# Mutating a minibinder against a bacterial DegV family protein

The target was a bacterial protein of the DegV family, a group known for binding fatty acids.

Target sequence: MSSNVTILTDSSAYLPQELVDQHPIDVIPLTLLWGDAVYRDGVDIKADTFYEKLAHSDTLPSTSQTSVHEYEEAYRRLLDAGQDVLVLPISGGLSASVESARQAKINLKTDRVEVMETRLVSMALGFQVLTVARAAQAGASLAECKTIAKKAYDHIGVYFSVDTLEFLHRGGRINTAKRLMGTALNLKPILEIRDGKIEAVGSVISQRKAMDRLVQLVESRIGGRKPVRLSVFHAGIPEIASNFKKRVDKHFNPVESILTFVSPVVGAHVGPGTISLAFMAGDIE

Starting minibinder, 63 residues: KYEGLTIEEFLDKQEEESDNQEELIEFQVILFELLVSKGETDPEKIHATLTEGLVRFLNKNKI

Folding the sequences together gives this model.
């Protein structure tokens, strides 16, 4: 018989809707707050609309974590539908959502919900969720899904580049920075997720060099393992991301390649201009 | 108000006190001006220090 396990994640996984629809995955939208408006990430506001609005807005958005009540409602719905639930939320190092998920399990007093600390975000989390969801489709039990999620972690990574100087621009100092820094204005930091938190890896002198460095770092981490799965994702730079995807597909020849976006709730924190490369490499076991 | 702090002390204050992007922007501007006032002229070091401030903010300010 087919598995009755659903993977419950949040919108910080950046999963394209078609993949969510094709797999036993349910997604809790994180909450975006903007002026007087409240948006459900990926439901009431989509990434293209979000980055267009961010570019033209005098106000800045903020976010809120998923409540205990929201998790309880999701659990009840899935349990009533006969589904066991594996919860794979955004890293506890980046959000308190995992604690809300745990408290909701305690409140429902059930063994049919398991909550895991992922230490992941972005399509790195997305690859963990997809891996476990595919195992669930193939008949894996809740306990087997937990084991697969743990093992998947060691096959996954992400590197990304952000625009450090965006904040000087918004603070009215970009002209002073141009004069003092010269061509160093093009410096792009390279970041990763390590042990559930953001870490700086280095910096490069241009966006092109940043993309070169992302490829080099990912290639080193892959270490010859196959199959390779990739995701390019971006914060409001779709043309650059599309071209980068063509490049990485040619270079790595992956069995799966996903172009997606930095979700609005993460984009509210990192700002526009992010370009990223996530991978999953090798078979589990 | 911050001119008596070392850069590391300022980064600690920024991390402790910035809770949203508006505050991050204010602290990043002050950090930039503080680096310049203390005689930092290496653009790569200025950029790296601003990046450290951003990373601390991102890790502290929960989504």
């Amino acid at each position: 018989m087919s598995s009755n396990v659903t993977i419950l994640t949040d919108s910080s996984a950046y999963l394209p809707q078609e993949l969510v629809d094709q797999h036993p995955i349910d997604v809790i939208p994180l909450t975006l707050l903007w002026g007087d408006a409240v948006y459900r990430d990926g439901v009431d506001i989509k990434a293209d609309t979000f980055y267009e609005k961010l570019a033209h807005s005098d106000t800045l958005p903020s976010t809120s974590q998923t409540s205990v009540h929201e998790y309880e409602e999701a659990y009840r719905r899935l349990l009533d539908a006969g589904q066991d639930v594996l919860v794979l939320p955004i890293s506890g190092g980046l959000s308190a959502s995992v604690e809300s998920a745990r408290q909701a399990k305690i409140n429902l007093k059930t063994d049919r919900v398991e909550v895991m600390e992922t230490r992941l975000v972005s399509m790195a989390l997305g690859f963990q969720v997809l891996t476990v969801a595919r195992a669930a489709q193939a008949g894996a039990s809740l306990a087997e899904c937990k084991t697969i999620a743990k093992k998947a972690y060691d096959h996954i990574g992400v590197y990304f580049s952000v625009d450090t100087l965006e904040f000087l621009h918004r603070g009215g100092r970009i002209n002073t920075a141009k004069r003092l820094m010269g061509t160093a204005l093009n410096l792009k930091p390279i970041l990763e997720i390590r042990d559930g938190k953001i870490e700086a890896v280095g910096s490069v002198i241009s966006q092109r060099k940043a993309m070169d460095r992302l490829v080099q770092l990912v290639e080193s981490r892959i270490g010859g393992r196959k199959p390779v799965r990739l995701s390019v994702f971006h914060a409001g730079i779709p043309e650059i991301a599309s071209n980068f995807k063509k490049r990485v597909d040619k270079h790595f020849n992956p069995v799966e390649s996903i172009l997606t976006f930095v979700s609005p709730v993460v984009g509210a924190h990192v700002g526009p201009g992010t370009i990223s490369l996530a991978f999953m490499a090798g078979d589990i076991e | 108000k911050y001119e008596g702090l070392t850069i590391e002390e300022f980064l600690d204050k920024q991390e402790e006190e910035s809770d949203n992007q508006e505050e991050l922007i204010e602290f990043q501007v002050i950090l930039f001006e503080l680096l310049v006032s203390k005689g930092e002229t290496d653009p790569e070091k200025i950029h790296a220090t601003l990046t450290e401030g951003l990373v601390r903010f991102l890790n502290k300010n929960k989504i």

The site combined nonpolar side chains, including target L60, F167, M181 and I198, with charged R173 and exposed backbone at L94 and L187. The binder met it with helix 2, helix 3 and its C-terminal tail. All structures were computed, and every effect on binding was a model's judgment of the predicted interface rather than a measurement.

## Round 1: V29R+V36A+P43A

Benchmarked against the starting design, V29R+V36A+P43A ranked about equally for predicted binding. Binder R29 put a positive charge near target R173, which valine had simply rested against. Binder A36 almost lost target L180, and A43 kept target A184 but not M181. These apparently unfavorable changes did not explain the tie. The starting design was retained.

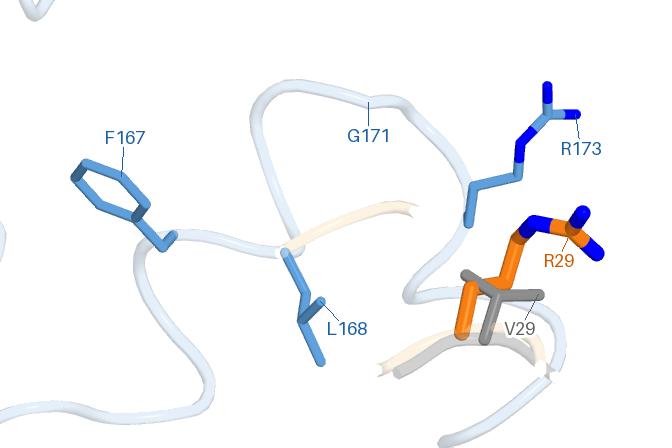
V29R beside target F167, L168, G171 and R173, with the old side chain gray, the new one orange and target residues blue. Dashes in these pictures mark polar contacts in a single prediction; the text counts only contacts that most of the models share.

## Round 2: F32T+F57M+K62R

Carrying F32T+F57M+K62R, the binder was predicted to attach about as firmly as before. At binder position 32, threonine kept target L180 and traded L168 and A177 for M181, while M57 gave up a marginal contact with target H269. Binder R62 preserved lysine's hydrogen bond to the target G92 backbone and also bonded to that of S95. Gains and losses may have balanced, and the starting design stayed.

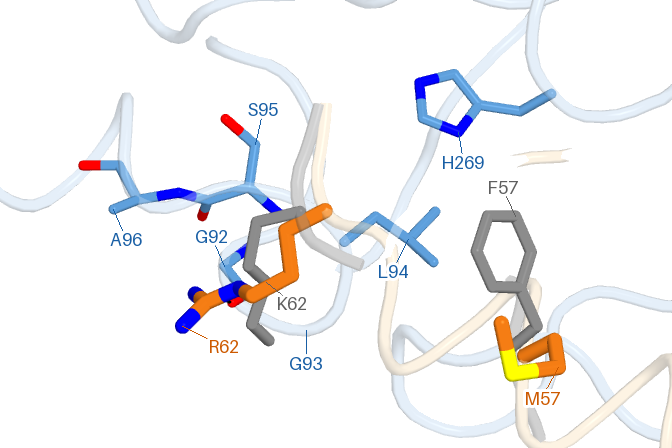
K62R and F57M with target G92 through A96 and H269.

## Round 3: L58V+N59S

Given L58V+N59S, the model expected diminished binding, and the pair was dropped. Binder L58 had nestled against target I198, H269 and V270, while N59 hydrogen-bonded to the target I198 backbone. The shorter replacements may have failed to reach these partners, but the variant could not be placed reliably enough to tell.

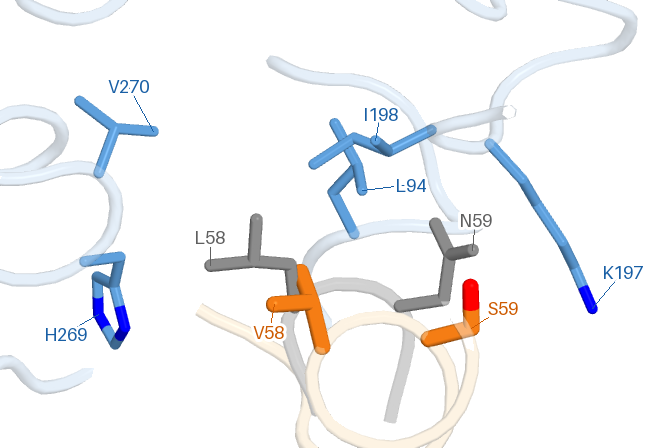
L58V and N59S with target L94, K197, I198, H269 and V270.

## Round 4: Q21P+H47N

With Q21P+H47N, the binder was predicted to bind more readily, and it became the best design so far. Binder P21 kept glutamine's contact with target L60 but lost F167. Binder N47 still touched target L187, without histidine's backbone hydrogen bond there or its contacts with K188 and P189.

Lost contacts did not explain the gain. Proline can stabilize the start of a helix and may have done so in helix 2, although neither mutation was tested alone.

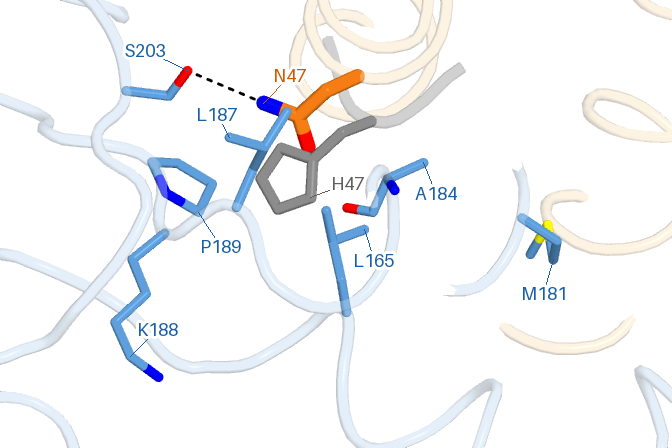
H47N with target residues including A184, L187, K188 and P189.

## Round 5: P21A+E26Q+Q28S

In the prediction, P21A+E26Q+Q28S seemed to bind less strongly than the best design so far, and it was discarded. Binder A21 only grazed target L60, Q26 lost glutamate's salt bridge to target R173, and position 28 remained marginal. Losing proline's packing and rigidity was one plausible cause, but it could not be separated from the other changes.

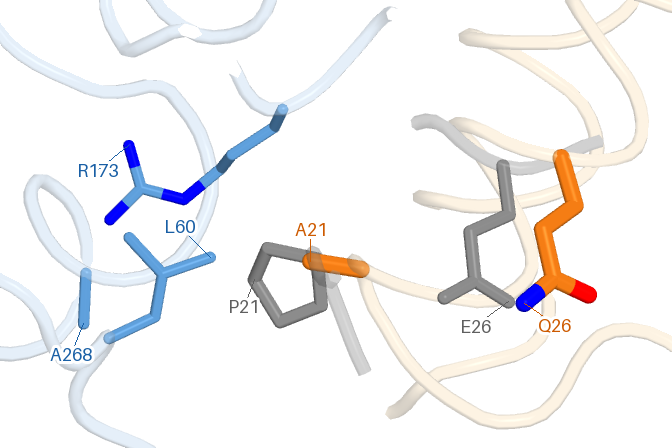
P21A and E26Q with target L60, R173 and A268.

## Round 6: N47Y+K62F

Compared with the best design so far, N47Y+K62F ranked about level for predicted binding and was not adopted. Binder Y47 reached beyond target L187 to L165, M181 and L185, hydrogen-bonding to the L185 backbone. Binder F62 lost lysine's bond to target G92 but lay against I90, L94, I198 and V266, with its backbone bonded to target T63 and H269. The aromatic rings thus widened the contact area without improving the prediction.

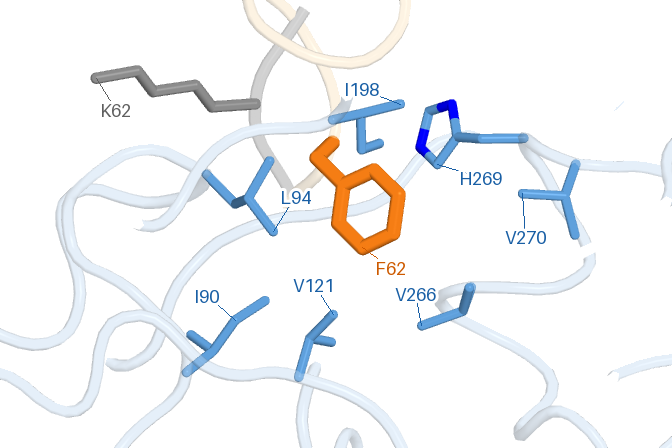
K62F with target residues including I90, L94, I198, V266 and H269.

## Round 7: F32K+I46V+I63G

Carrying F32K+I46V+I63G, the binder was expected to attach less firmly, so the round 4 design stood. Binder I63 had fitted against target I90, V265 and H269, with backbone hydrogen bonds to L94 and S95. Glycine merely brushed target Q65, and the whole binder shifted. Binder position 32 moved from target M181 to T183, while position 46 stayed out of steady contact. Replacing a nonpolar side chain with flexible glycine plausibly unanchored the tail.

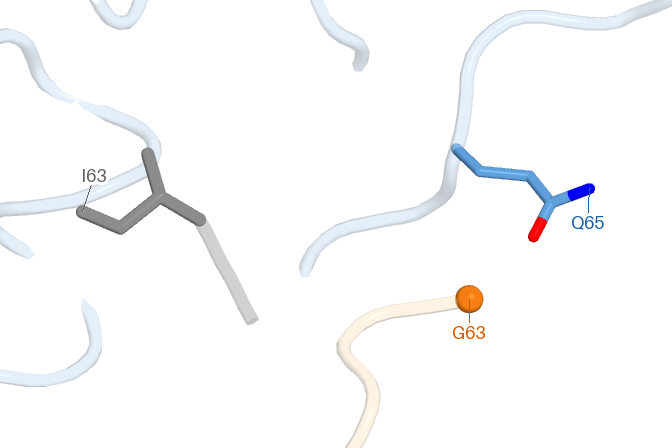
I63G near target Q65, with the old binder laid onto the new pose.

## Round 8: F32L+P43L+L58G

For F32L+P43L+L58G, the model expected weaker binding, and the set was rejected. Binder L32 added target A177 and L185 to its M181 contact, and L43 settled against target A184. Binder G58, however, lost leucine's packing against target I198 and H269. As in round 3, shrinking position 58 was a likely cost, and glycine may also have destabilized helix 3.

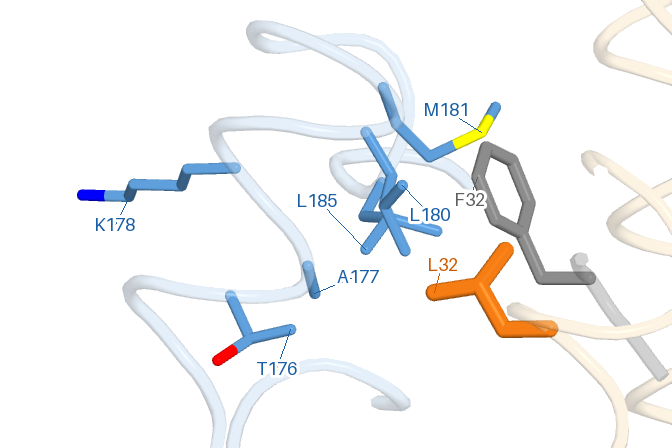
F32L with target residues including A177, L180, M181 and L185.

## Round 9: I25V+N59K+K62S

With I25V+N59K+K62S, the binder was predicted to bind far less readily, and none of the mutations was kept. Previously, binder I25 had touched target F167, while binder N59 and K62 had hydrogen-bonded to the target backbone at I198 and G92, respectively. A lysine at 59 might have lost its bond and repelled nearby target K197, but without a trustworthy pose this remained conjecture.

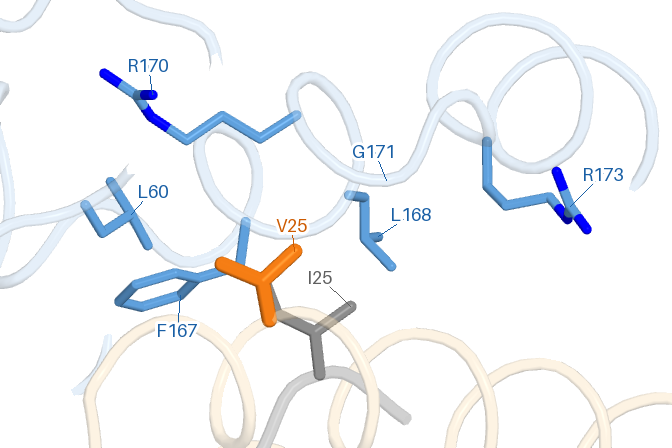
I25V with target residues including L60, F167, L168 and R173.

## Round 10: V29Y+N47L

As modelled, V29Y+N47L appeared to bind less strongly than the best design so far, and it was set aside. Binder Y29 exchanged target I174 for F167 and hydrogen-bonded to R173. Binder L47 kept target L187 and added P189 and S203. These contacts offered no clear reason for the decline.

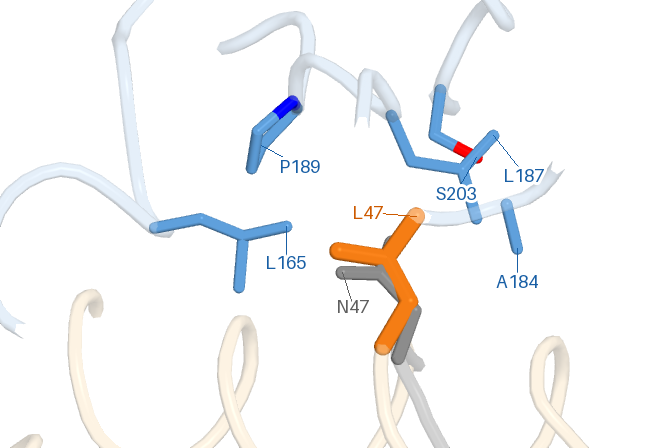
N47L with target L165, A184, L187, P189 and S203.

## Round 11: I25M+E26K+F27Q

Benchmarked against the round 4 design, I25M+E26K+F27Q ranked higher for predicted binding and became the best design so far. Where isoleucine had touched target F167, binder M25 also reached target L60, T164 and L168. Long, flexible methionine may have fitted this largely nonpolar patch better, though its effect was not isolated.

Binder K26 and Q27 made no lasting target contact. The former salt bridge from binder E26 to target R173 was therefore dispensable in this combination.

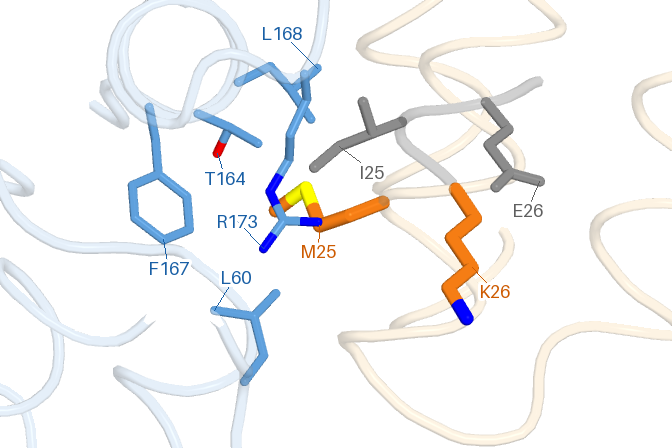
I25M and E26K with target L60, T164, F167, L168 and R173.

## Round 12: L24F+K62N

Carrying L24F+K62N, the binder was predicted to attach more firmly, and both mutations were carried forward. Binder position 24 had no steady target contact before or after. Binder N62 kept the backbone hydrogen bonds to target T63 and H269 that K62 had by then formed, but lost the one to target L94. Direct contacts did not account for the improvement.

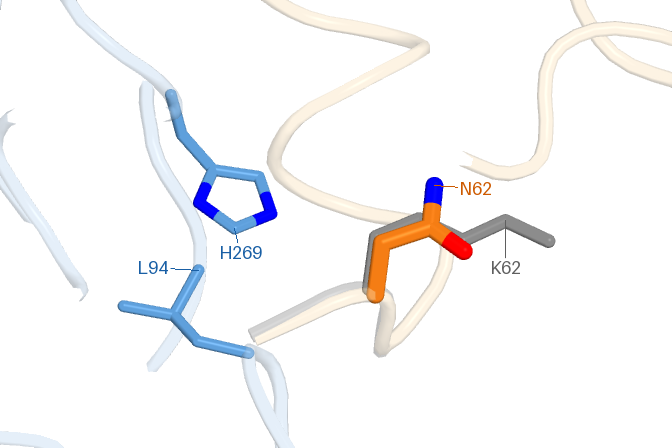
K62N with target L94 and H269.

## Round 13: Q28M+L58F

Given Q28M+L58F, the model expected greatly diminished binding, and the pair was dropped. Binder M28 engaged target L168 more fully, and F58 added target L191 to leucine's partners. Elsewhere, binder P21 lost target A268 and H269, and binder I63 lost its packing against target L94. The bulkier ring may have wedged other parts of the interface apart.

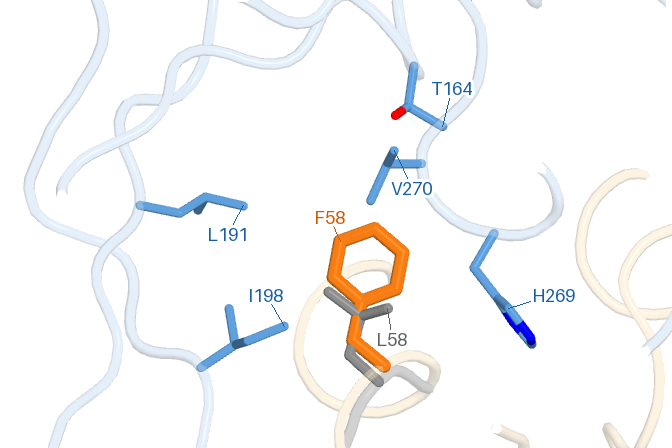
L58F with target T164, L191, I198, H269 and V270.

## Round 14: E40Q+N59Y

With E40Q+N59Y, the binder was predicted to bind far less readily, and the variant was discarded. Binder position 40, in a loop, made no steady target contact in either form. Binder Y59 hydrogen-bonded to target K197 but lost asparagine's packing and backbone bond at I198, and binder E22 lost its bond to target L60. The small amide at 59 probably suited that backbone better than tyrosine did.

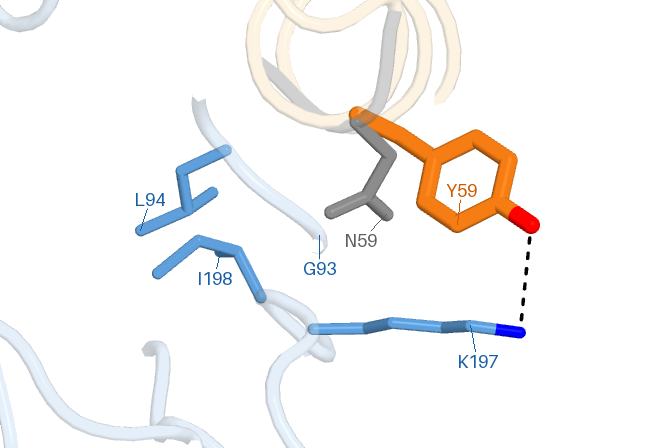
N59Y with target G93, L94, K197 and I198.

## The final design and what the target wanted

The overall best came from round 12 and carried Q21P+L24F+I25M+E26K+F27Q+H47N+K62N. Its predicted binding was far better than the starting design's, and its interface was modelled with confidence.

Final sequence: KYEGLTIEEFLDKQEEESDNPEEFMKQQVILFELLVSKGETDPEKINATLTEGLVRFLNKNNI

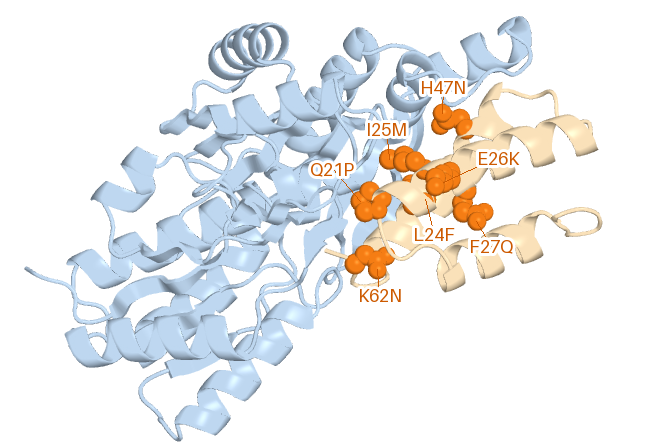
The final complex, with the target pale blue, the binder pale orange and side chains that differ from the start as orange spheres.

The predictions favored preserving the end of binder helix 3 and the tail: medium-sized, nonpolar L58 against target I198, H269 and V270, the N59 amide at the target I198 backbone, and nonpolar I63 against target I90 and L94. They also favored designs with binder P21 and flexible M25 beside target L60, and small, polar N47, which finally hydrogen-bonded to the target backbone at A184 and L187. Binder position 62 tolerated quite different side chains.

The changes to avoid, by these predictions, were shrinking or enlarging binder L58, replacing N59 with serine, lysine or tyrosine, and reducing I63 to glycine. Extra contact from bulkier side chains was no reliable sign of progress. Because mutations always came in groups, each preference at a single position remained an inference.